# Minibinder variants against PqqD

The target was coenzyme PQQ synthesis protein D (PqqD) from Amycolatopsis cihanbeyliensis.

Target sequence: MTFHEHVTMTETDYGVVLLDLRSGQYFQLNPTAATVVRILRDGGDVAGAVDAVVGAFDVDRQRAEQDVTALLSDLRDSGVLAP

Starting minibinder: SKKAFAAFYLAGVAQFGGSGVIKYRPAPGLSLAEILESLEEFLEEMEEVLEEMEEEGVSEEAREMLRIQIEMLKALIEHVKRLLEEEERRAAQQ

Co-folded model of the target and the binder:
């Protein structure tokens, strides 16, 4: 799973910001969403991202699965992720 | 704290899924300089909103969420400035 080439990623103390350089649209990702994105950028899978969220943020696993799935759907629908 | 972290987590998920930033999106084909200008205008607006919230005594939780968004926007602006400087440097080498 990869970002489109026109999407840039900025690390911050509070999470990650994605900027679409073609449209000027940007997305603020909190630490949980940033963790997911980093895992997937580095070649991890969805299960690994869910594990990282559960371990790092003390959230219920079922909720983490739902949130990760929704995040990935939103990223895909927003044109951030390459097909 | 866990409460502050949970609120920040939820705010981030909601903002991504229905971000108002999409409505601030200009037409396709903007230059880096135009993108930077738009981000700086948006930052100024967010800082004004934060000042108003502080004067009106809006909850600390809501103000902290906006402060975090402002800091993330500032980091993005600095990144775009570096990209623009790099672009200018490449143009000067031609």

All structures and binding effects described here were predicted by computation, not measured at the bench.

## V13Y and I68W

In the starting binder, Val13 grazed target Asn30 and Ile68 lay against target Tyr14. With both changed to aromatics, predicted affinity decreased, and the starting design remained the current lead. The variant could not be placed reliably on the target. The added bulk may have been hard to accommodate, but either change could have been responsible.

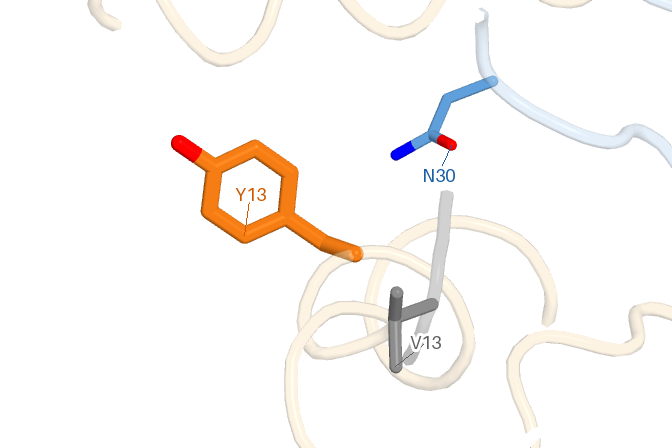
V13Y near target Asn30, with the variant laid onto the earlier pose, the old side chain in gray, the new one in orange and the target in blue. Each close-up shows one of several predicted models, with close polar atoms joined by dashes; only those that persist from model to model count as bonds in the text.

## E71H

Glu71, in the binder's third helix, also rested against target Tyr14. The histidine variant scored about level with the current lead and was not kept. His71 made the same contact, suggesting that it did not depend on a negative charge.

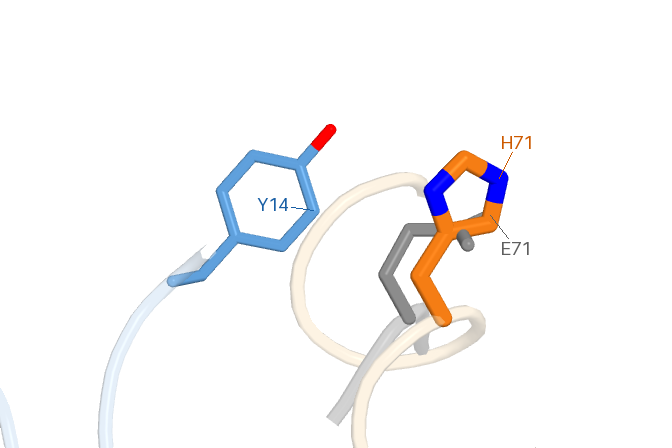
E71H beside target Tyr14.

## F8M and G12S

Neither Phe8 nor Gly12, in the binder's first helix, touched the target consistently. Changing both left predicted affinity about the same, and the variant was set aside. Met8 and Ser12 also formed no lasting contact, which probably explained the lack of effect.

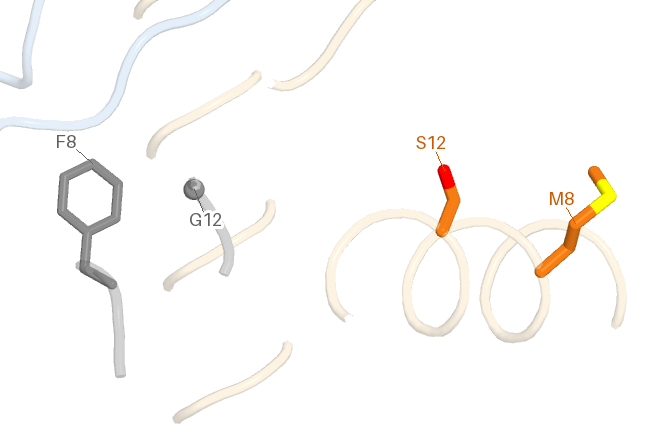
F8M and G12S, with the old binder laid onto the new pose and no target residue close enough to draw.

## V21Y and M72L

Val21, on the binder's strand, had no stable partner, while Met72 in the third helix reached target Thr12, Tyr14, Gly15, Val17 and Gln28. The variant scored below the current lead and was dropped. No dependable binding arrangement emerged. Branched leucine may have fitted this broad patch less well than flexible methionine, although Tyr21 could also have interfered.

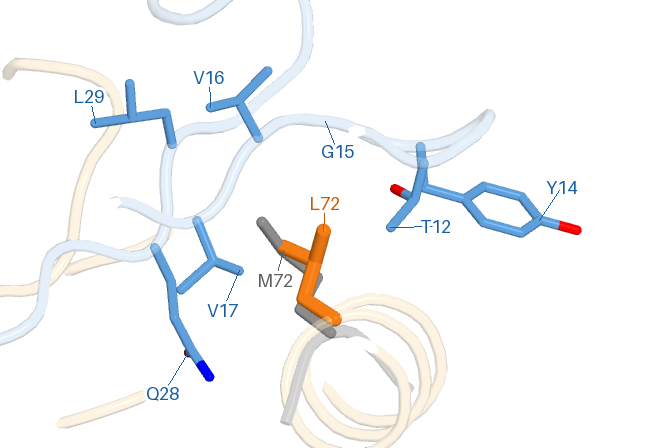
M72L among target Thr12, Tyr14, Gly15, Val16, Val17, Gln28 and Leu29.

## I68M and Q69N

Binder Ile68 contacted target Tyr14, and its neighbor Gln69 made a backbone hydrogen bond to target Gln28. Predicted affinity decreased, so neither change was carried forward. The variant's position on the target was uncertain, leaving no contacts from which to judge either change.

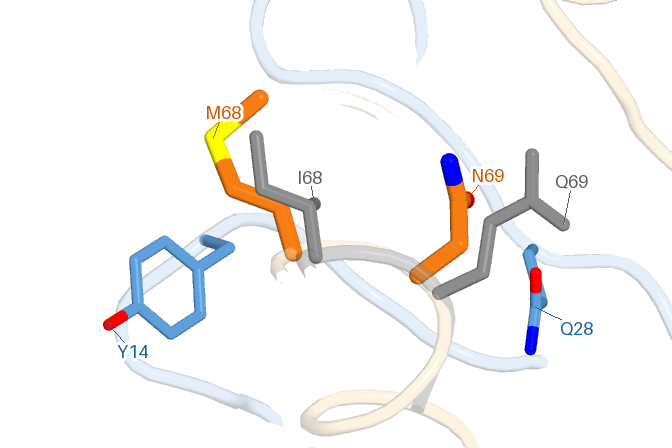
Q69N and I68M near target Tyr14 and Gln28.

## I68F

This variant changed only binder Ile68, next to target Tyr14. It scored below the current lead and was discarded. Again no reliable complex was modelled, but here a single change was responsible. The site probably suited a compact aliphatic group better than a rigid ring, consistent with the earlier tryptophan variant.

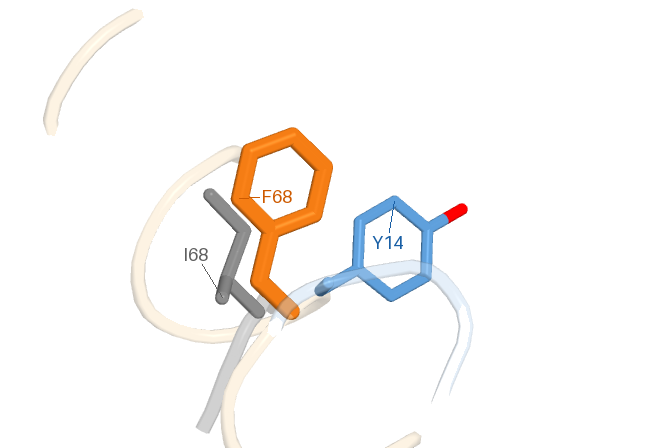
I68F beside target Tyr14.

## F16Y and I68V

Phe16, in the binder's first helix, sat against target Phe27, Leu29, Leu71, Asp74 and Leu75, while binder Ile68 met target Tyr14. The variant roughly tied with the current lead, which stayed in place. Val68 preserved the Tyr14 contact, and Tyr16 now touched target Leu29 and Asn30. Its hydroxyl may have been poorly suited to the mostly hydrophobic patch that phenylalanine had occupied.

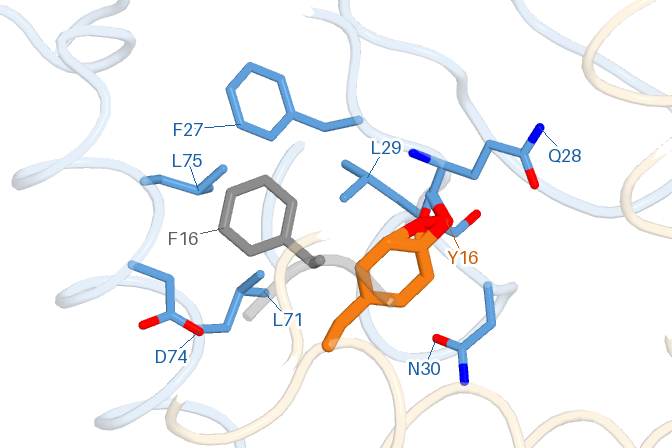
F16Y with target Phe27, Gln28, Leu29, Asn30, Leu71, Asp74 and Leu75.

## F16W and Y24F

Binder Phe16 occupied that same patch, and Tyr24 on the binder's strand had no consistent target contact. Predicted affinity increased greatly, and this variant became the current lead.

Trp16 lay along target Gln28, Leu29 and Asn30, with a backbone hydrogen bond to Asn30. Phe24 paired its backbone with that of target Tyr26 and also nestled against Tyr26 and Gln28. Removing the hydroxyl may have let the binder's strand settle beside the target's, while the larger indole covered adjoining surface. This variant alone could not divide the credit.

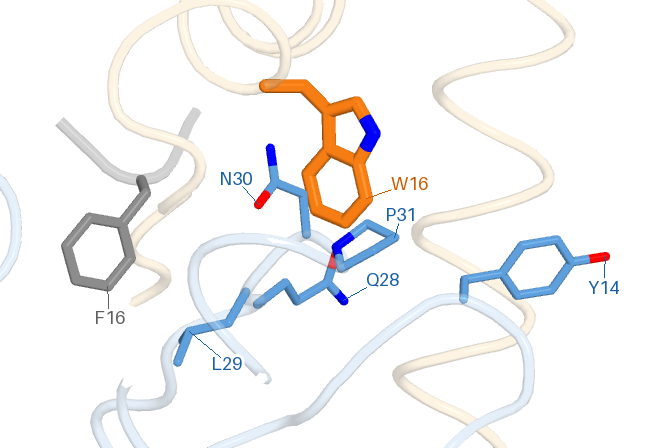
F16W near target Tyr14, Gln28, Leu29, Asn30 and Pro31, with the old binder laid onto the new pose.

## L73Q

Leu73, in the binder's third helix, leaned on target Tyr26. Glutamine made little difference to predicted affinity and was not adopted. Gln73 kept the contact and added a hydrogen bond to Tyr26. Elsewhere, binder Phe42 lost Tyr26 and binder Leu83 gained target Leu21, so gains and losses may have cancelled.

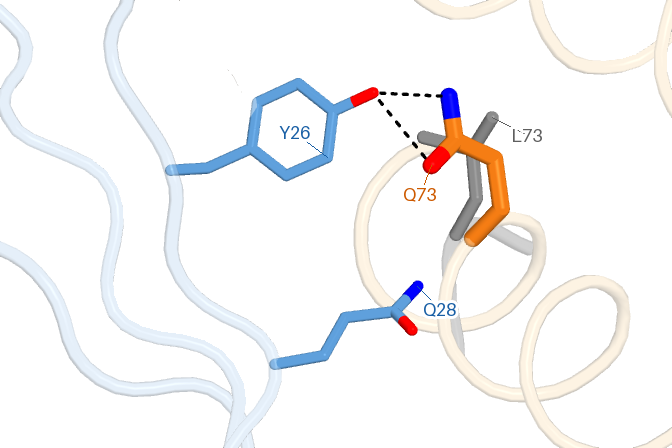
L73Q beside target Tyr26 and Gln28.

## Q69F

In the current lead, binder Gln69 both rested against target Gln28 and made a backbone hydrogen bond to it. The phenylalanine variant scored far below the lead and was rejected. Phe69 still touched Gln28, but the hydrogen bond disappeared. Binder Phe24 also lost Gln28, and binder His79 lost its hydrogen bond to target Thr10. The extra ring probably crowded the region around Gln28.

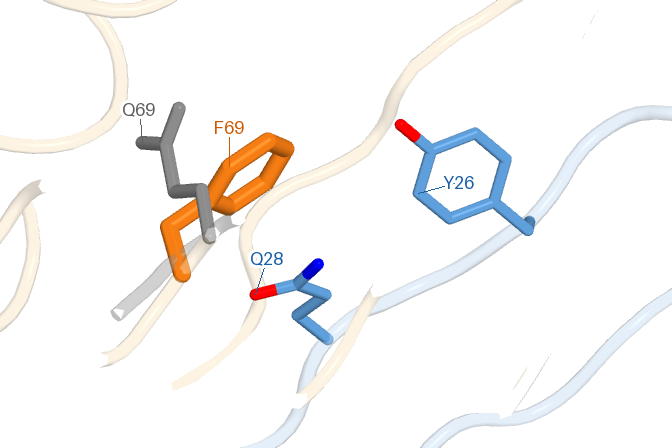
Q69F beside target Tyr26 and Gln28.

## L73V

Binder Leu73, against target Tyr26, was changed to valine. A large decrease in predicted affinity followed, and leucine stayed. Val73 only brushed target Tyr26 and Gln28. Binder Ile35 lost target Leu21, and binder His79 switched its hydrogen bond from target Thr10 to Thr8. Since glutamine had been tolerated, reach seemed more important here than hydrophobicity. Valine's weaker preference for helices may also have contributed.

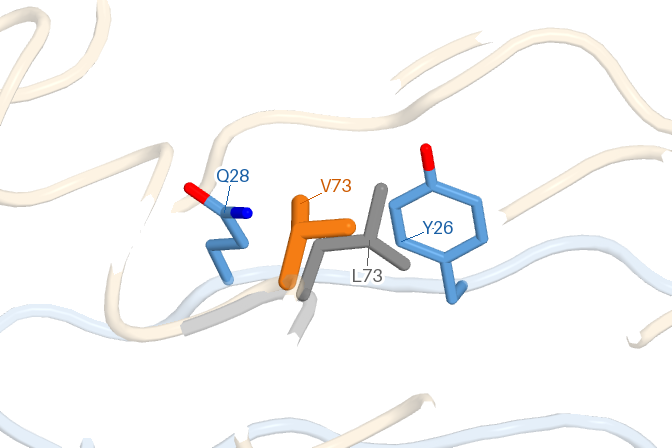
L73V near target Tyr26 and Gln28.

## F24Y and L32M

Binder Phe24 contacted target Tyr26 and Gln28, while Leu32 in the binder's second helix only just reached target Leu21. This variant scored far below the current lead and was not retained. Tyr24 kept its backbone pairing and contact with Tyr26 but lost Gln28, and Met32 remained marginal. That pointed toward the restored hydroxyl, although an effect of Met32 could not be excluded.

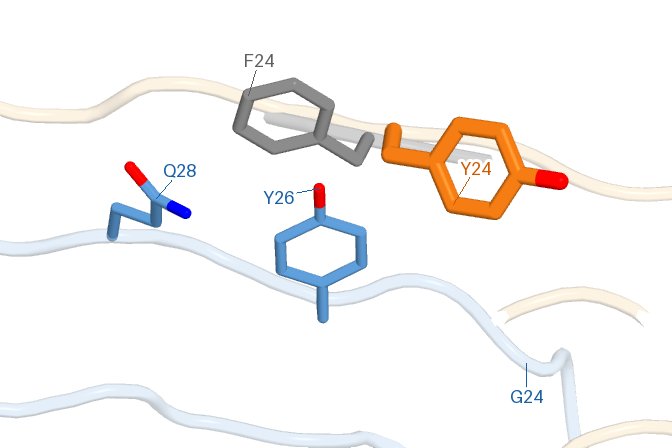
F24Y with target Gly24, Tyr26 and Gln28.

## A27P

Ala27, in the loop after the binder's strand, made glancing contact with target Ser23. Predicted affinity decreased sharply with proline, so alanine remained. The local contact was unchanged, and binder His79 moved from target Thr10 to Thr8. These contacts did not readily explain so large a loss, but proline may have restricted the shape of the loop.

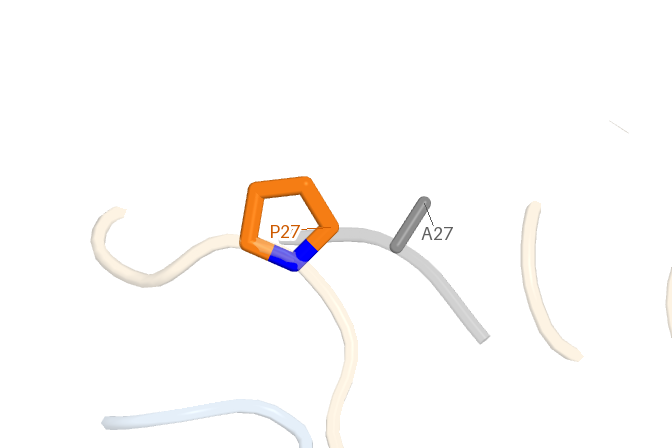
A27P, with the old binder laid onto the new pose and no target residue near enough to show.

## P26S and M72E

Pro26 in the binder's loop lay against target Tyr26, and binder Met72 spanned target Thr12, Tyr14, Gly15, Val17 and Gln28. The pair scored far below the current lead and was dropped.

Ser26 traded the Tyr26 contact for a hydrogen bond to the backbone of target Gly24. Glu72 hydrogen-bonded to Thr12 but lost Gly15 and Gln28, and binder His79 again shifted to target Thr8. The new polar bonds probably did not repay the lost nonpolar contact and the cost of partly burying a charge, though the changes were not tested separately.

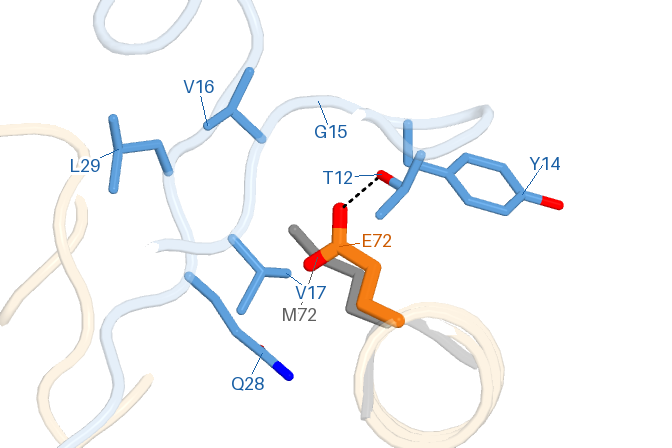
M72E among target Thr12, Tyr14, Gly15, Val16, Val17, Gln28 and Leu29.

## F24I

Binder Phe24, which bridged target Tyr26 and Gln28, was changed on its own. Isoleucine decreased predicted affinity greatly and was not kept. Like tyrosine, it retained the backbone bond and contact with Tyr26 but missed Gln28. Strand pairing and hydrophobicity thus appeared insufficient without the flat, unsubstituted ring.

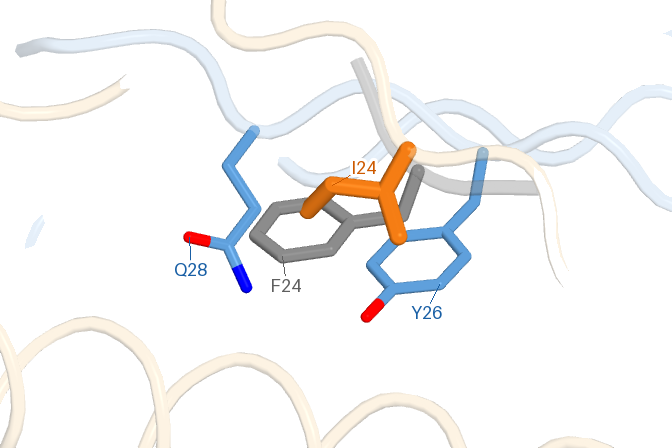
F24I beside target Tyr26 and Gln28.

## R25D

Arg25, just past the binder's strand, made only slight contact with target Gln25 in the current lead. The aspartate variant scored above that design and became the current lead, carrying F16W and Y24F with it. Asp25 sat against Gln25 and hydrogen-bonded to it. A short carboxylate side chain may have met the glutamine amide more readily than long, flexible arginine.

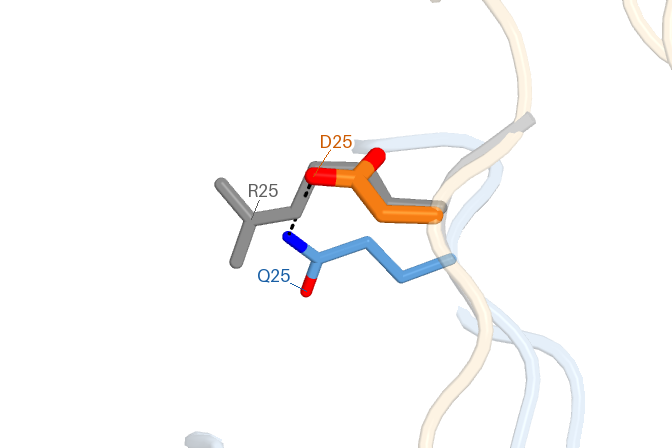
R25D beside target Gln25.

## I22A and Q69M

Ile22 on the binder's strand paired backbones with target Gln28, which binder Gln69 also touched and hydrogen-bonded. Predicted affinity decreased, and the current lead stood. Both hydrogen bonds survived, but Met69 no longer rested against Gln28, and binder His79 left target Thr10 for Thr8. Looser packing around Gln28 was a plausible cause, as was the loss of the isoleucine side chain.

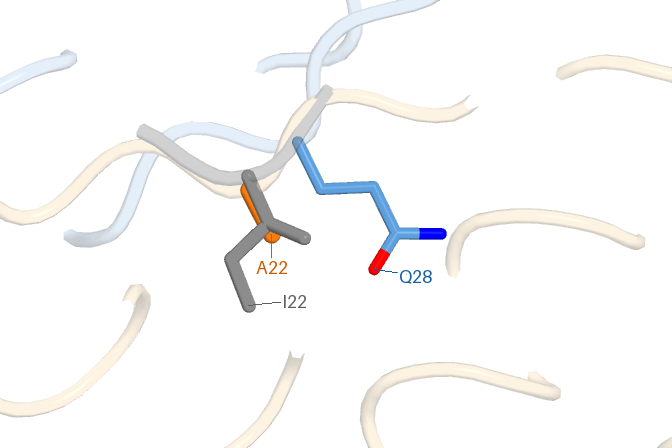
I22A beside target Gln28.

## I35A

Ile35, in the binder's second helix, covered target Leu19 and Leu21. With alanine there, the variant scored far below the current lead and was discarded. Ala35 had no persistent target contact. Binder Leu32 picked up Leu21, binder Trp16 gained a backbone hydrogen bond to target Asn30, and binder His79 switched from target Thr10 to Thr8. These adjustments apparently could not replace a bulky hydrophobic group against the leucines.

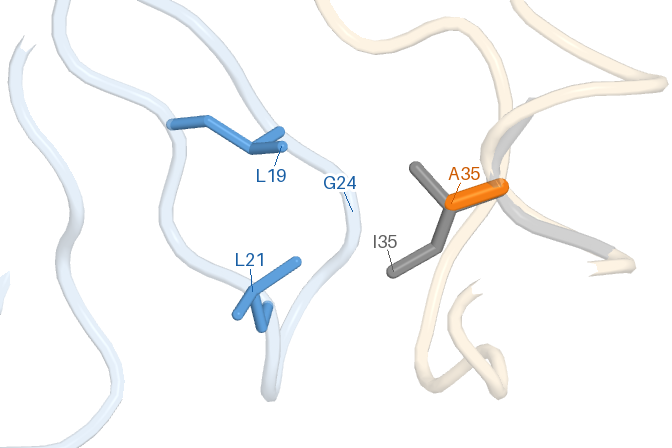
I35A near target Leu19, Leu21 and Gly24.

## Final design: F16W, Y24F and R25D

The best design carried these three changes. It scored far above the start in predicted affinity, and its interface was modelled with confidence.

Final sequence: SKKAFAAFYLAGVAQWGGSGVIKFDPAPGLSLAEILESLEEFLEEMEEVLEEMEEEGVSEEAREMLRIQIEMLKALIEHVKRLLEEEERRAAQQ

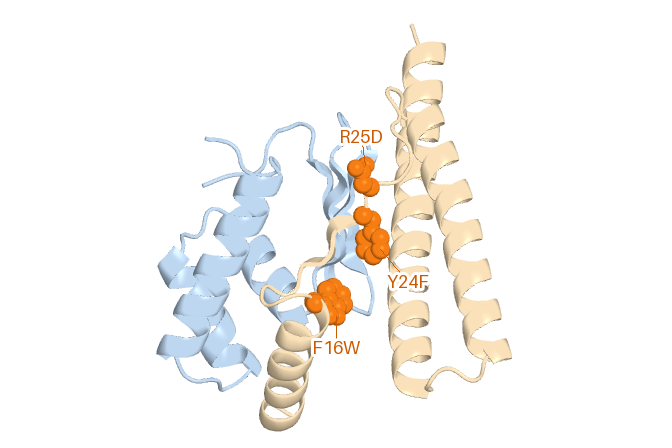
The whole final complex, with the target in pale blue, the binder in pale orange and the side chains changed by F16W, Y24F and R25D as orange spheres.

## What the predictions favored

The predictions favored a binder strand running along the target's, with binder Gly20, Ile22 and Phe24 pairing backbones with target Asn30, Gln28 and Tyr26. In that arrangement, binder Val21 covered target Phe27, Leu29 and Leu71. Binder position 24 did best with phenylalanine, and position 25 with a short hydrogen-bond acceptor facing target Gln25. Tryptophan at binder position 16 accompanied the large gain, although its share was never isolated.

On the binder's helices, the preferred side chains were a bulky hydrophobe at 35, a compact aliphatic at 68, glutamine at 69, and one long enough to reach target Tyr26 at 73. Methionine appeared best at 72, on the evidence of paired changes only.

The predictions argued against aromatics at binder positions 68 and 69, shorter side chains at 35 and 73, proline at 27 and, less certainly, a charge at 72. Variants that gave up side-chain contact with target Gln28 consistently scored below the lead, even when their backbone hydrogen bonds survived.